User: The target is glycine cleavage system H protein: MTTYYTAEHEWIRVEGDVGTVGITKFAAEKLGDVVFVELPDAGKKVKKEGDMAVVESVKAASDVYAPVSGDVVEANASIVDDPATVNADPEGGGWFVKLKLLNAGELSGLMDKAAYDKFCAEQ

The starting minibinder is: SSKKKKKLKKLQKKAFKYIKKSKEFQKALKKILKKSKKLSKKEVRKLFVEEMQKLQEKNPGIDKDFFLAIYYVMTKLLLKKIKLAKAAQ

In silico complex, binder last:
């Protein structure tokens, strides 16, 4: 139940060896209206900082990077069917994937909430 | 919720019918598909966003929620057409 943040505005909430991943409220607000989300299939392997998903808004298409290396165990069909959920609830129901973590040590390089808030304030 | 999900599906169905009858939106799909043969996936996504911005500017009478539904349906149509074009090779 610990949430970590990347400089690319991804979040990961870790419970055991599974992390739920999405984009932050800060990122969702900067993107504007999200109109399309492309998610990896279950079973795909992702690497820390590697390509994981694509989010398209009325303003831009942006890559979403994996916060840590892992195996995709679930992708959120709800945001594929209703991309506006990413704007409405980015850090809750707007989650992107669940990863089975390969190396929990990779979390040590990520920000906690306080560090992330400071990072965003200086942007 | 079931009520919100039904409303969204109805709006997407209306958007699909709108796109089918619109020469302007159909022309945009054909243009993007043609150019996609020479572009990377990332470049195609960028082109699509730019074309949808132009279509929105040309159609200010379309309300926001309906245009977002059009955008969603346009994306799915484009991806299907690219997939079918690859399968035909």
């Amino acid at each position: 139940m610990t949430t970590y943040y990347t400089a690319e505005h991804e979040w990961i909430r870790v419970e055991g060896d599974v992390g739920t991943v999405g984009i932050t409220k800060f990122a969702a607000e900067k993107l504007g209206d999200v109109v399309f989300v492309e998610l990896p299939d279950a079973g795909k392997k992702v690497k820390k900082e590697g390509d994981m998903a694509v989010v398209e808004s009325v303003k831009a298409a942006s890559d979403v990077y994996a916060p840590v290396s892992g195996d995709v165990v679930e992708a959120n069909a709800s945001i594929v069917d209703d991309p506006a959920t990413v704007n409405a609830d980015p850090e809750g129901g707007g989650w992107f994937v669940k990863l089975k973590l390969l190396n929990a040590g990779e979390l040590s390089g990520l920000m906690d909430k306080a560090a992330y808030d400071k990072f965003c304030a200086e942007q | 919720s079931s009520k919100k999900k039904k409303k969204l599906k109805k709006l997407q169905k209306k958007a699909f019918k709108y796109i089918k009858k619109s020469k302007e939106f159909q022309k945009a799909l054909k243009k993007i598909l043609k150019k996609s043969k020479k572009l990377s996936k990332k470049e195609v996504r960028k082109l699509f966003v730019e074309e949808m911005q132009k279509l929105q500017e040309k159609n200010p009478g379309i309300d926001k929620d309906f245009f977002l539904a059009i955008y969603y349906v346009m994306t799915k149509l484009l991806l299907k057409k690219i997939k079918l074009a690859k399968a035909a090779q």

Model: Every structure and outcome here is a computed prediction, with no experiment to confirm it.

User: What does Q56R do?

Model: It is expected to help, and becomes the current lead. Neither glutamine nor arginine at this helix 3 position keeps steady contact with the target, so the contacts leave the gain unexplained.

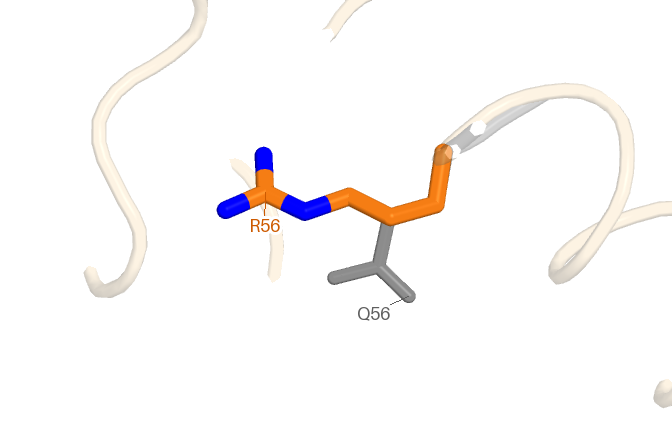
Q56R, with the old side chain gray and the new orange; target residues, otherwise blue, are too distant to appear. Here and below, any dashes link polar atoms that lie close in one sampled model; the description keeps to bonds found in a majority of the models.

User: And L68Y+T75M+K76H?

Model: This variant is computed to be strongly unfavorable. In helix 4, Leu68 rests against target Asp33, and Thr75 and Lys76 against target Phe36. Afterward, the binder has no reliable placement. Crowding is possible, but no single substitution can be blamed.

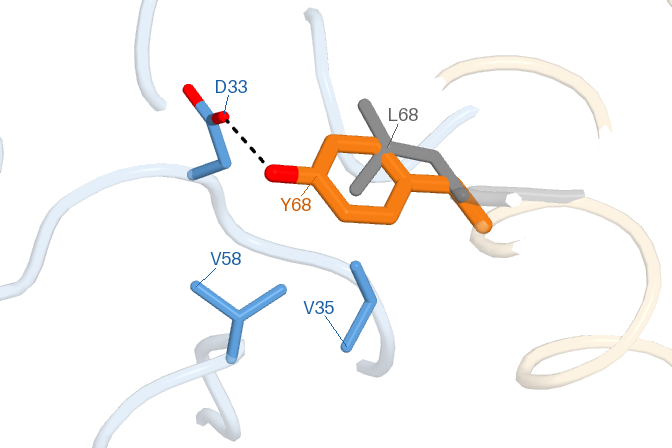
L68Y beside target Asp33, Val35 and Val58.

User: What about Y72H?

Model: It is expected to hurt badly. Tyr72 in helix 4 touches target Phe36 and Pro83 and hydrogen-bonds to the target's Val80 backbone. Histidine leaves the docking uncertain, perhaps because in this background the shorter ring cannot replace those interactions.

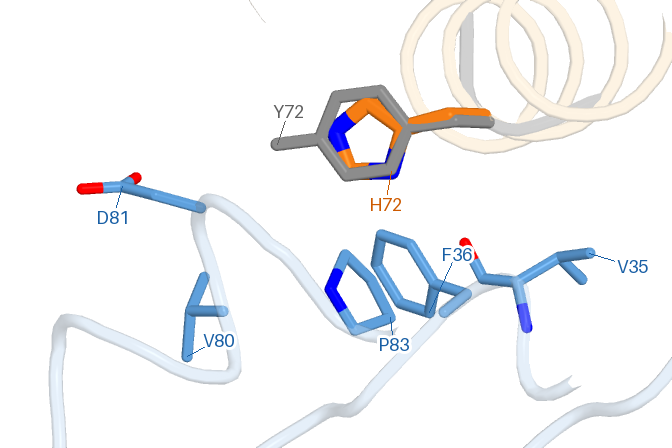
Y72H overlaid on the earlier pose, near target Phe36, Val80 and Pro83.

User: How does T75S fare?

Model: It is computed to be highly unfavorable. Serine lacks the methyl group of binder Thr75, which may support packing against target Phe36, and no dependable complex emerges.

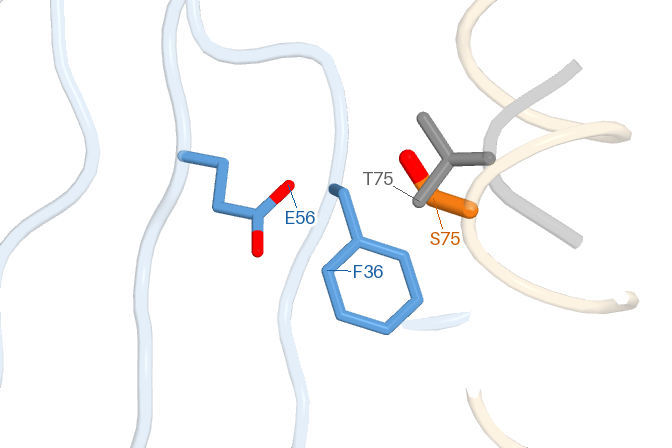
T75S beside target Phe36 and Glu56.

User: What happens with K4I+K41R+R45Y?

Model: Together they are expected to hurt greatly. Lys4 in helix 1 forms a salt bridge with target Asp82, while Lys41 and Arg45 in helix 3 pair with target Glu38. The variant's placement is uncertain. Losing positive charge near these acids might contribute, but the effects cannot be separated.

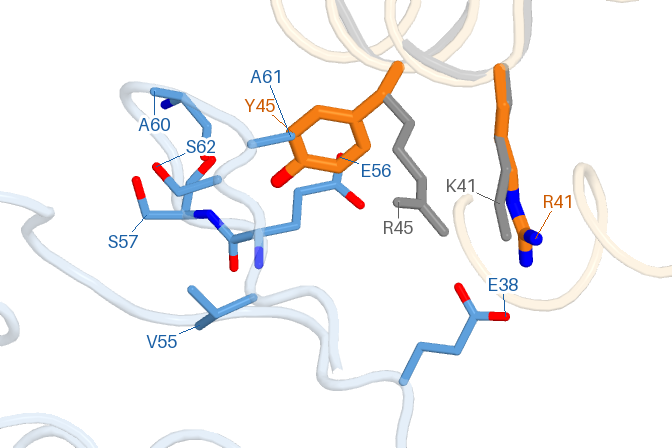
R45Y and K41R overlaid on the earlier pose, near target Glu38, Glu56 and Ala61.

User: And K4H+L8V+Y72H?

Model: The combination is computed to be favorable and becomes the current lead. Binder His4 replaces the salt bridge to target Asp82 with a hydrogen bond, and Val8, like leucine before it, touches that aspartate. Binder His72 stays against target Pro83 but bonds to the backbone of Val35 instead of Val80. Binder Val49 and Tyr71 lose contacts with target Glu56 and Ser57, respectively. Since Y72H alone fares poorly, its effect apparently depends on the helix 1 substitutions.

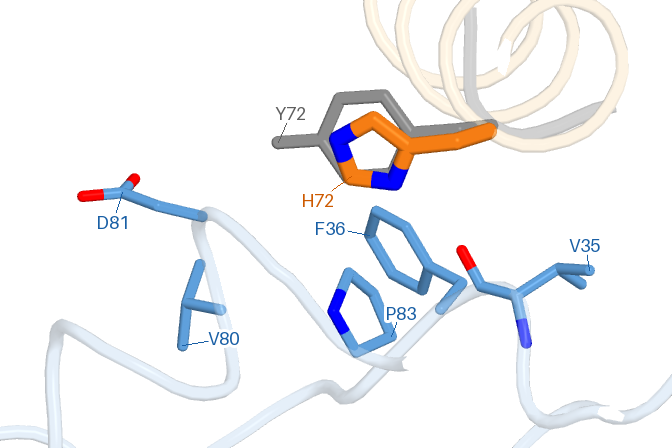
Y72H among target Val35, Phe36, Val80 and Pro83.

User: What does L68N do?

Model: It is expected to help and is carried forward. Leucine lies against target Asp33, whereas asparagine hydrogen-bonds to it and touches target Val35. A small amide plausibly suits that carboxylate better than a hydrocarbon does.

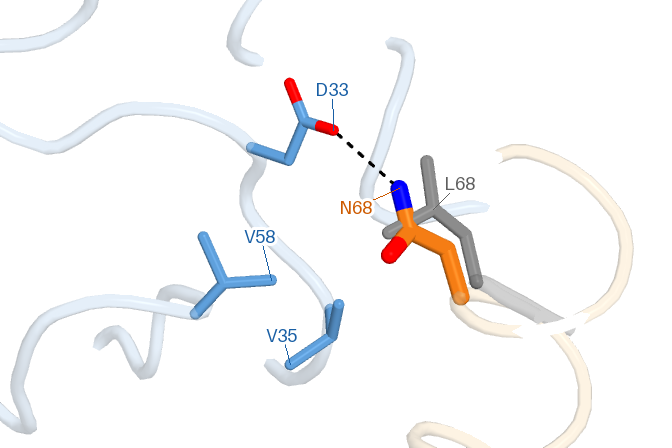
L68N beside target Asp33, Val35 and Val58.

User: And N68H?

Model: This is computed to be very unfavorable, with no trustworthy docking. Histidine can also donate hydrogen bonds, but its ring may fit poorly where asparagine meets target Asp33 and Val35.

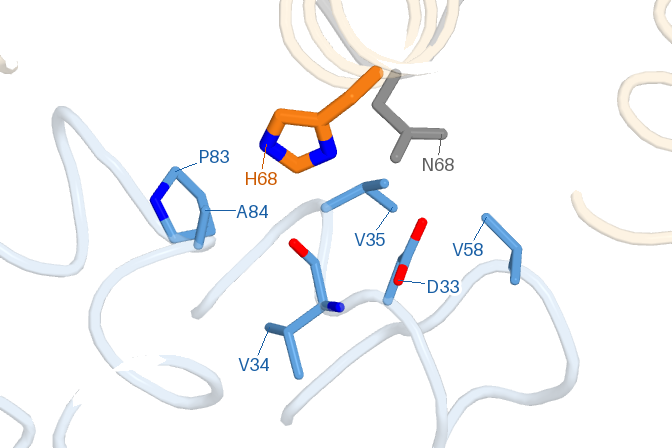
N68H overlaid on the earlier pose, near target Asp33 and Val35.

User: How about R45M?

Model: It is computed to be favorable and joins the current lead. Arginine pairs with target Glu38 and touches Val54 and Ala61; methionine instead lies against target Glu56. Binder Tyr71 now touches Glu56 too and regains its bond to the target's Ser57 backbone, while binder Thr75 hydrogen-bonds to Glu56. A flexible, neutral side chain may let these neighbors settle around the glutamate.

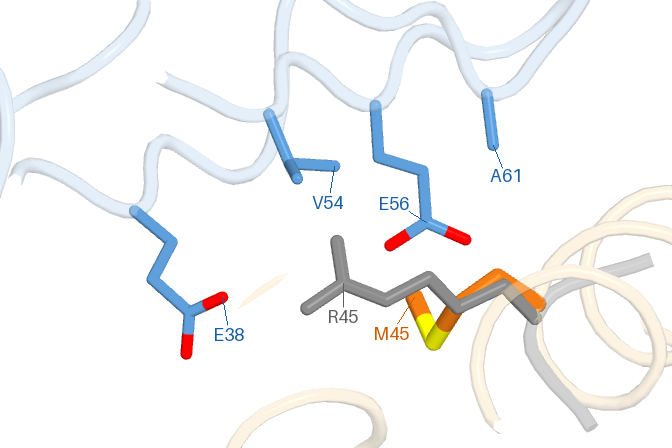
R45M among target Glu38, Val54, Glu56 and Ala61.

User: What is the effect of L79E?

Model: It is expected to hurt severely. Leu79 in helix 4 sits against target Phe36, and with glutamate the binder cannot be placed reliably. A negative charge probably suits neither that aromatic ring nor nearby target Glu38.

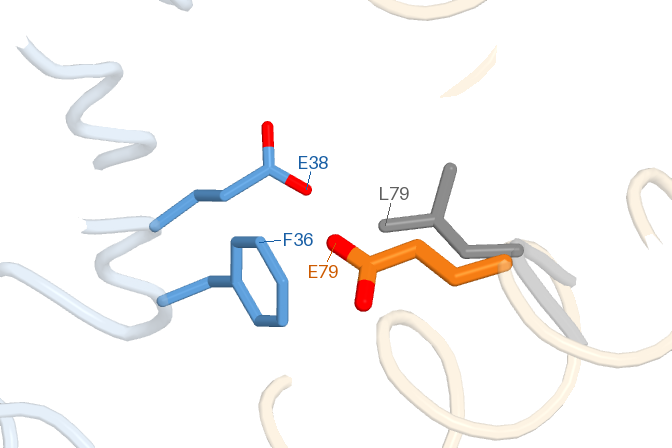
L79E overlaid on the earlier pose, beside target Phe36 and Glu38.

User: And H72V?

Model: Valine is computed to be strongly unfavorable, leaving the complex unresolved. Its side chain cannot reproduce histidine's hydrogen bond to the target's Val35 backbone, and may be too short to reach target Pro83.

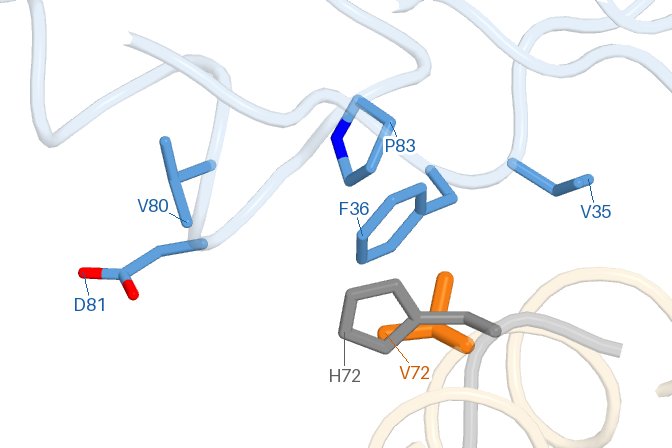
H72V near target Val35, Phe36 and Pro83.

User: What about V49N?

Model: It is expected to hurt a great deal. Val49 in helix 3 nestles against target Glu56, Lys59 and Ala60. Asparagine gives no convincing arrangement, possibly because its amide would be buried without suitable partners.

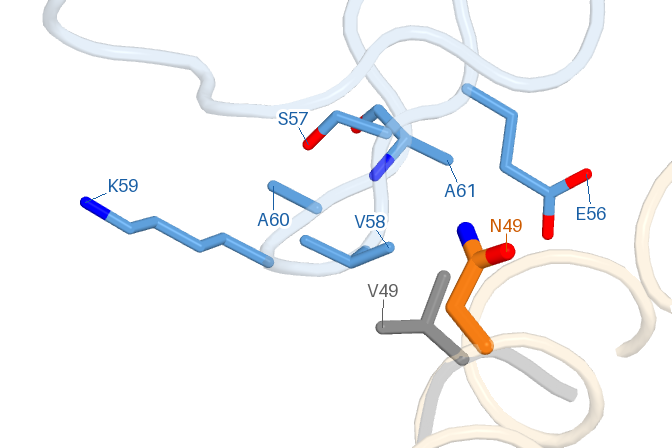
V49N overlaid on the earlier pose, near target Glu56, Lys59 and Ala60.

User: How does K41R+Q53N+K64I fare?

Model: The set is computed to be highly unfavorable. Binder Lys41 and Lys64 form salt bridges with target Glu38 and Asp33, respectively, and binder Gln53 bonds to the target's Val58 backbone. Isoleucine removes a charge, asparagine shortens the reach and arginine reshapes a charged tip; any could underlie the uncertain docking.

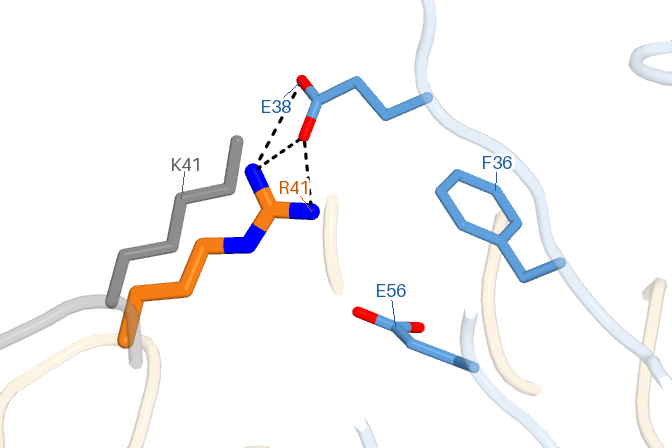
K41R near target Phe36, Glu38 and Glu56.

User: And H4E?

Model: This substitution is expected to hurt sharply. Binder His4 hydrogen-bonds to target Asp82, which glutamate would likely repel, and the variant has no well-defined placement.

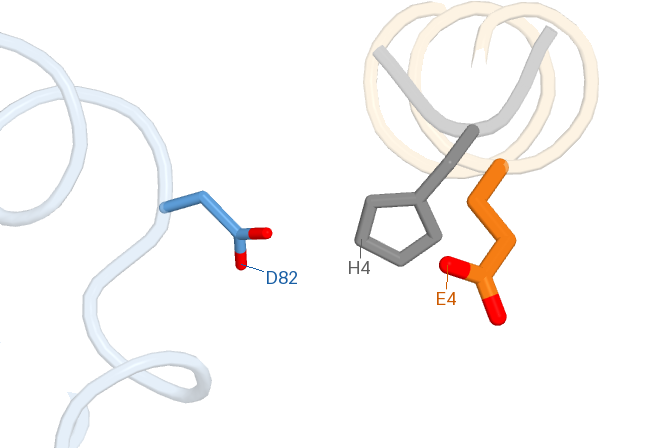
H4E overlaid on the earlier pose, beside target Asp82.

User: What does Y71H do?

Model: It is expected to help and is kept. Like tyrosine, histidine at this helix 4 position touches target Val35 and Glu56 and hydrogen-bonds to the latter, but it gives up target Val58 and the Ser57 backbone. Binder Thr75 gains packing against target Glu56, suggesting that the smaller ring permits a closer fit.

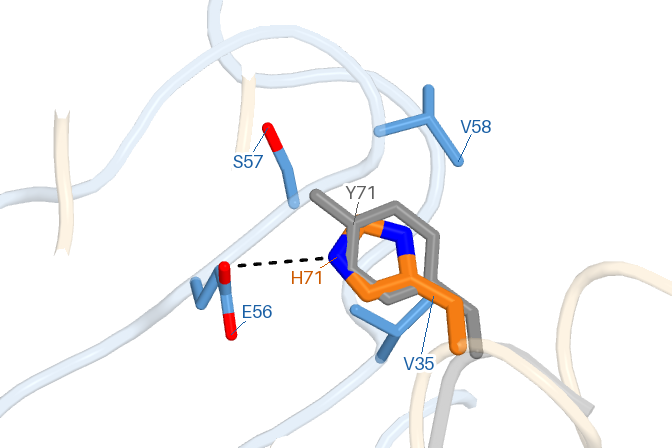
Y71H among target Val35, Glu56, Ser57 and Val58.

User: What about V49I+Q53N+H71Y?

Model: This variant is computed to be very unfavorable. Binder Ile49 trades target Glu56 for Ala61, and binder Asn53 only grazes target Val58, losing the backbone bond. Binder Tyr71 recovers Val58, but both it and Thr75 stop packing against target Glu56. Loosening around that glutamate may matter, though the substitutions act together here.

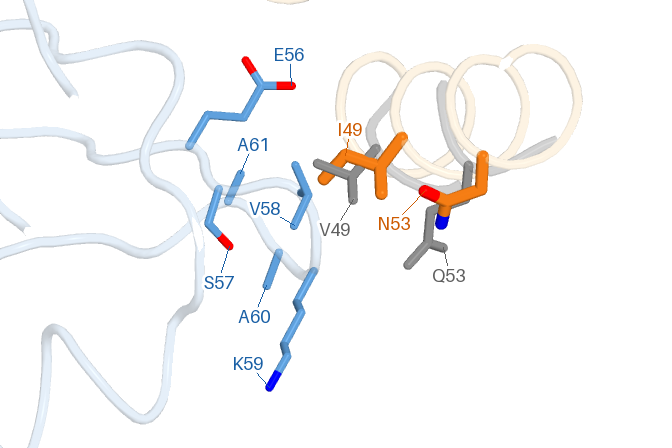
V49I and Q53N near target Glu56, Val58, Lys59, Ala60 and Ala61.

User: And A28V?

Model: It is computed to be roughly neutral, so the current lead stands. Neither side chain at this helix 2 position steadily touches the target. Binder Phe48 replaces Met45 against target Glu56, possibly an even trade.

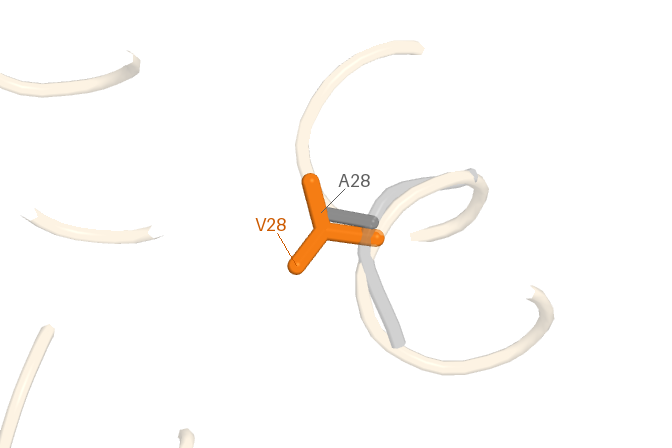
A28V, with no target residue near enough to draw.

User: Which design is best overall?

Model: The one carrying K4H+L8V+R45M+Q56R+L68N+Y71H+Y72H is computed to be far more favorable than the start, with a confidently predicted interface.

Its sequence is: SSKHKKKVKKLQKKAFKYIKKSKEFQKALKKILKKSKKLSKKEVMKLFVEEMQKLREKNPGIDKDFFNAIHHVMTKLLLKKIKLAKAAQ

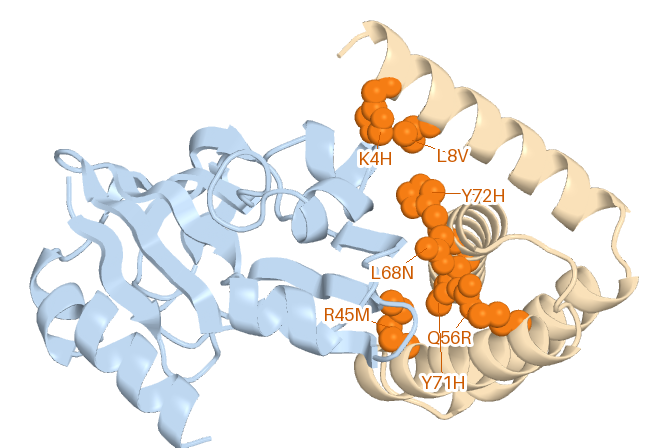
The final complex, with the target pale blue, the binder pale orange and substituted side chains as orange spheres.

User: What does this target want from a binder?

Model: The predictions favor compact hydrogen-bonding side chains on binder helix 4: Asn68 for target Asp33, His71 and Thr75 for target Glu56, and His72 for the target's Val35 backbone. His72 is favored in company with binder His4 and Val8, which meet target Asp82.

They also favor nonpolar packing, with binder Met45, Thr75 and Leu79 against target Phe36, and binder Met45 and Val49 against target Glu56. Binder Lys41 and Lys42 supply positive charge for target Glu38 and Asp63, and binder Gln53 reaches the target's Val58 backbone, although no variant isolates their contributions.

The predictions disfavor glutamate at binder positions 4 and 79, asparagine at 49, histidine at 68, and trimming position 72 to valine or 75 to serine.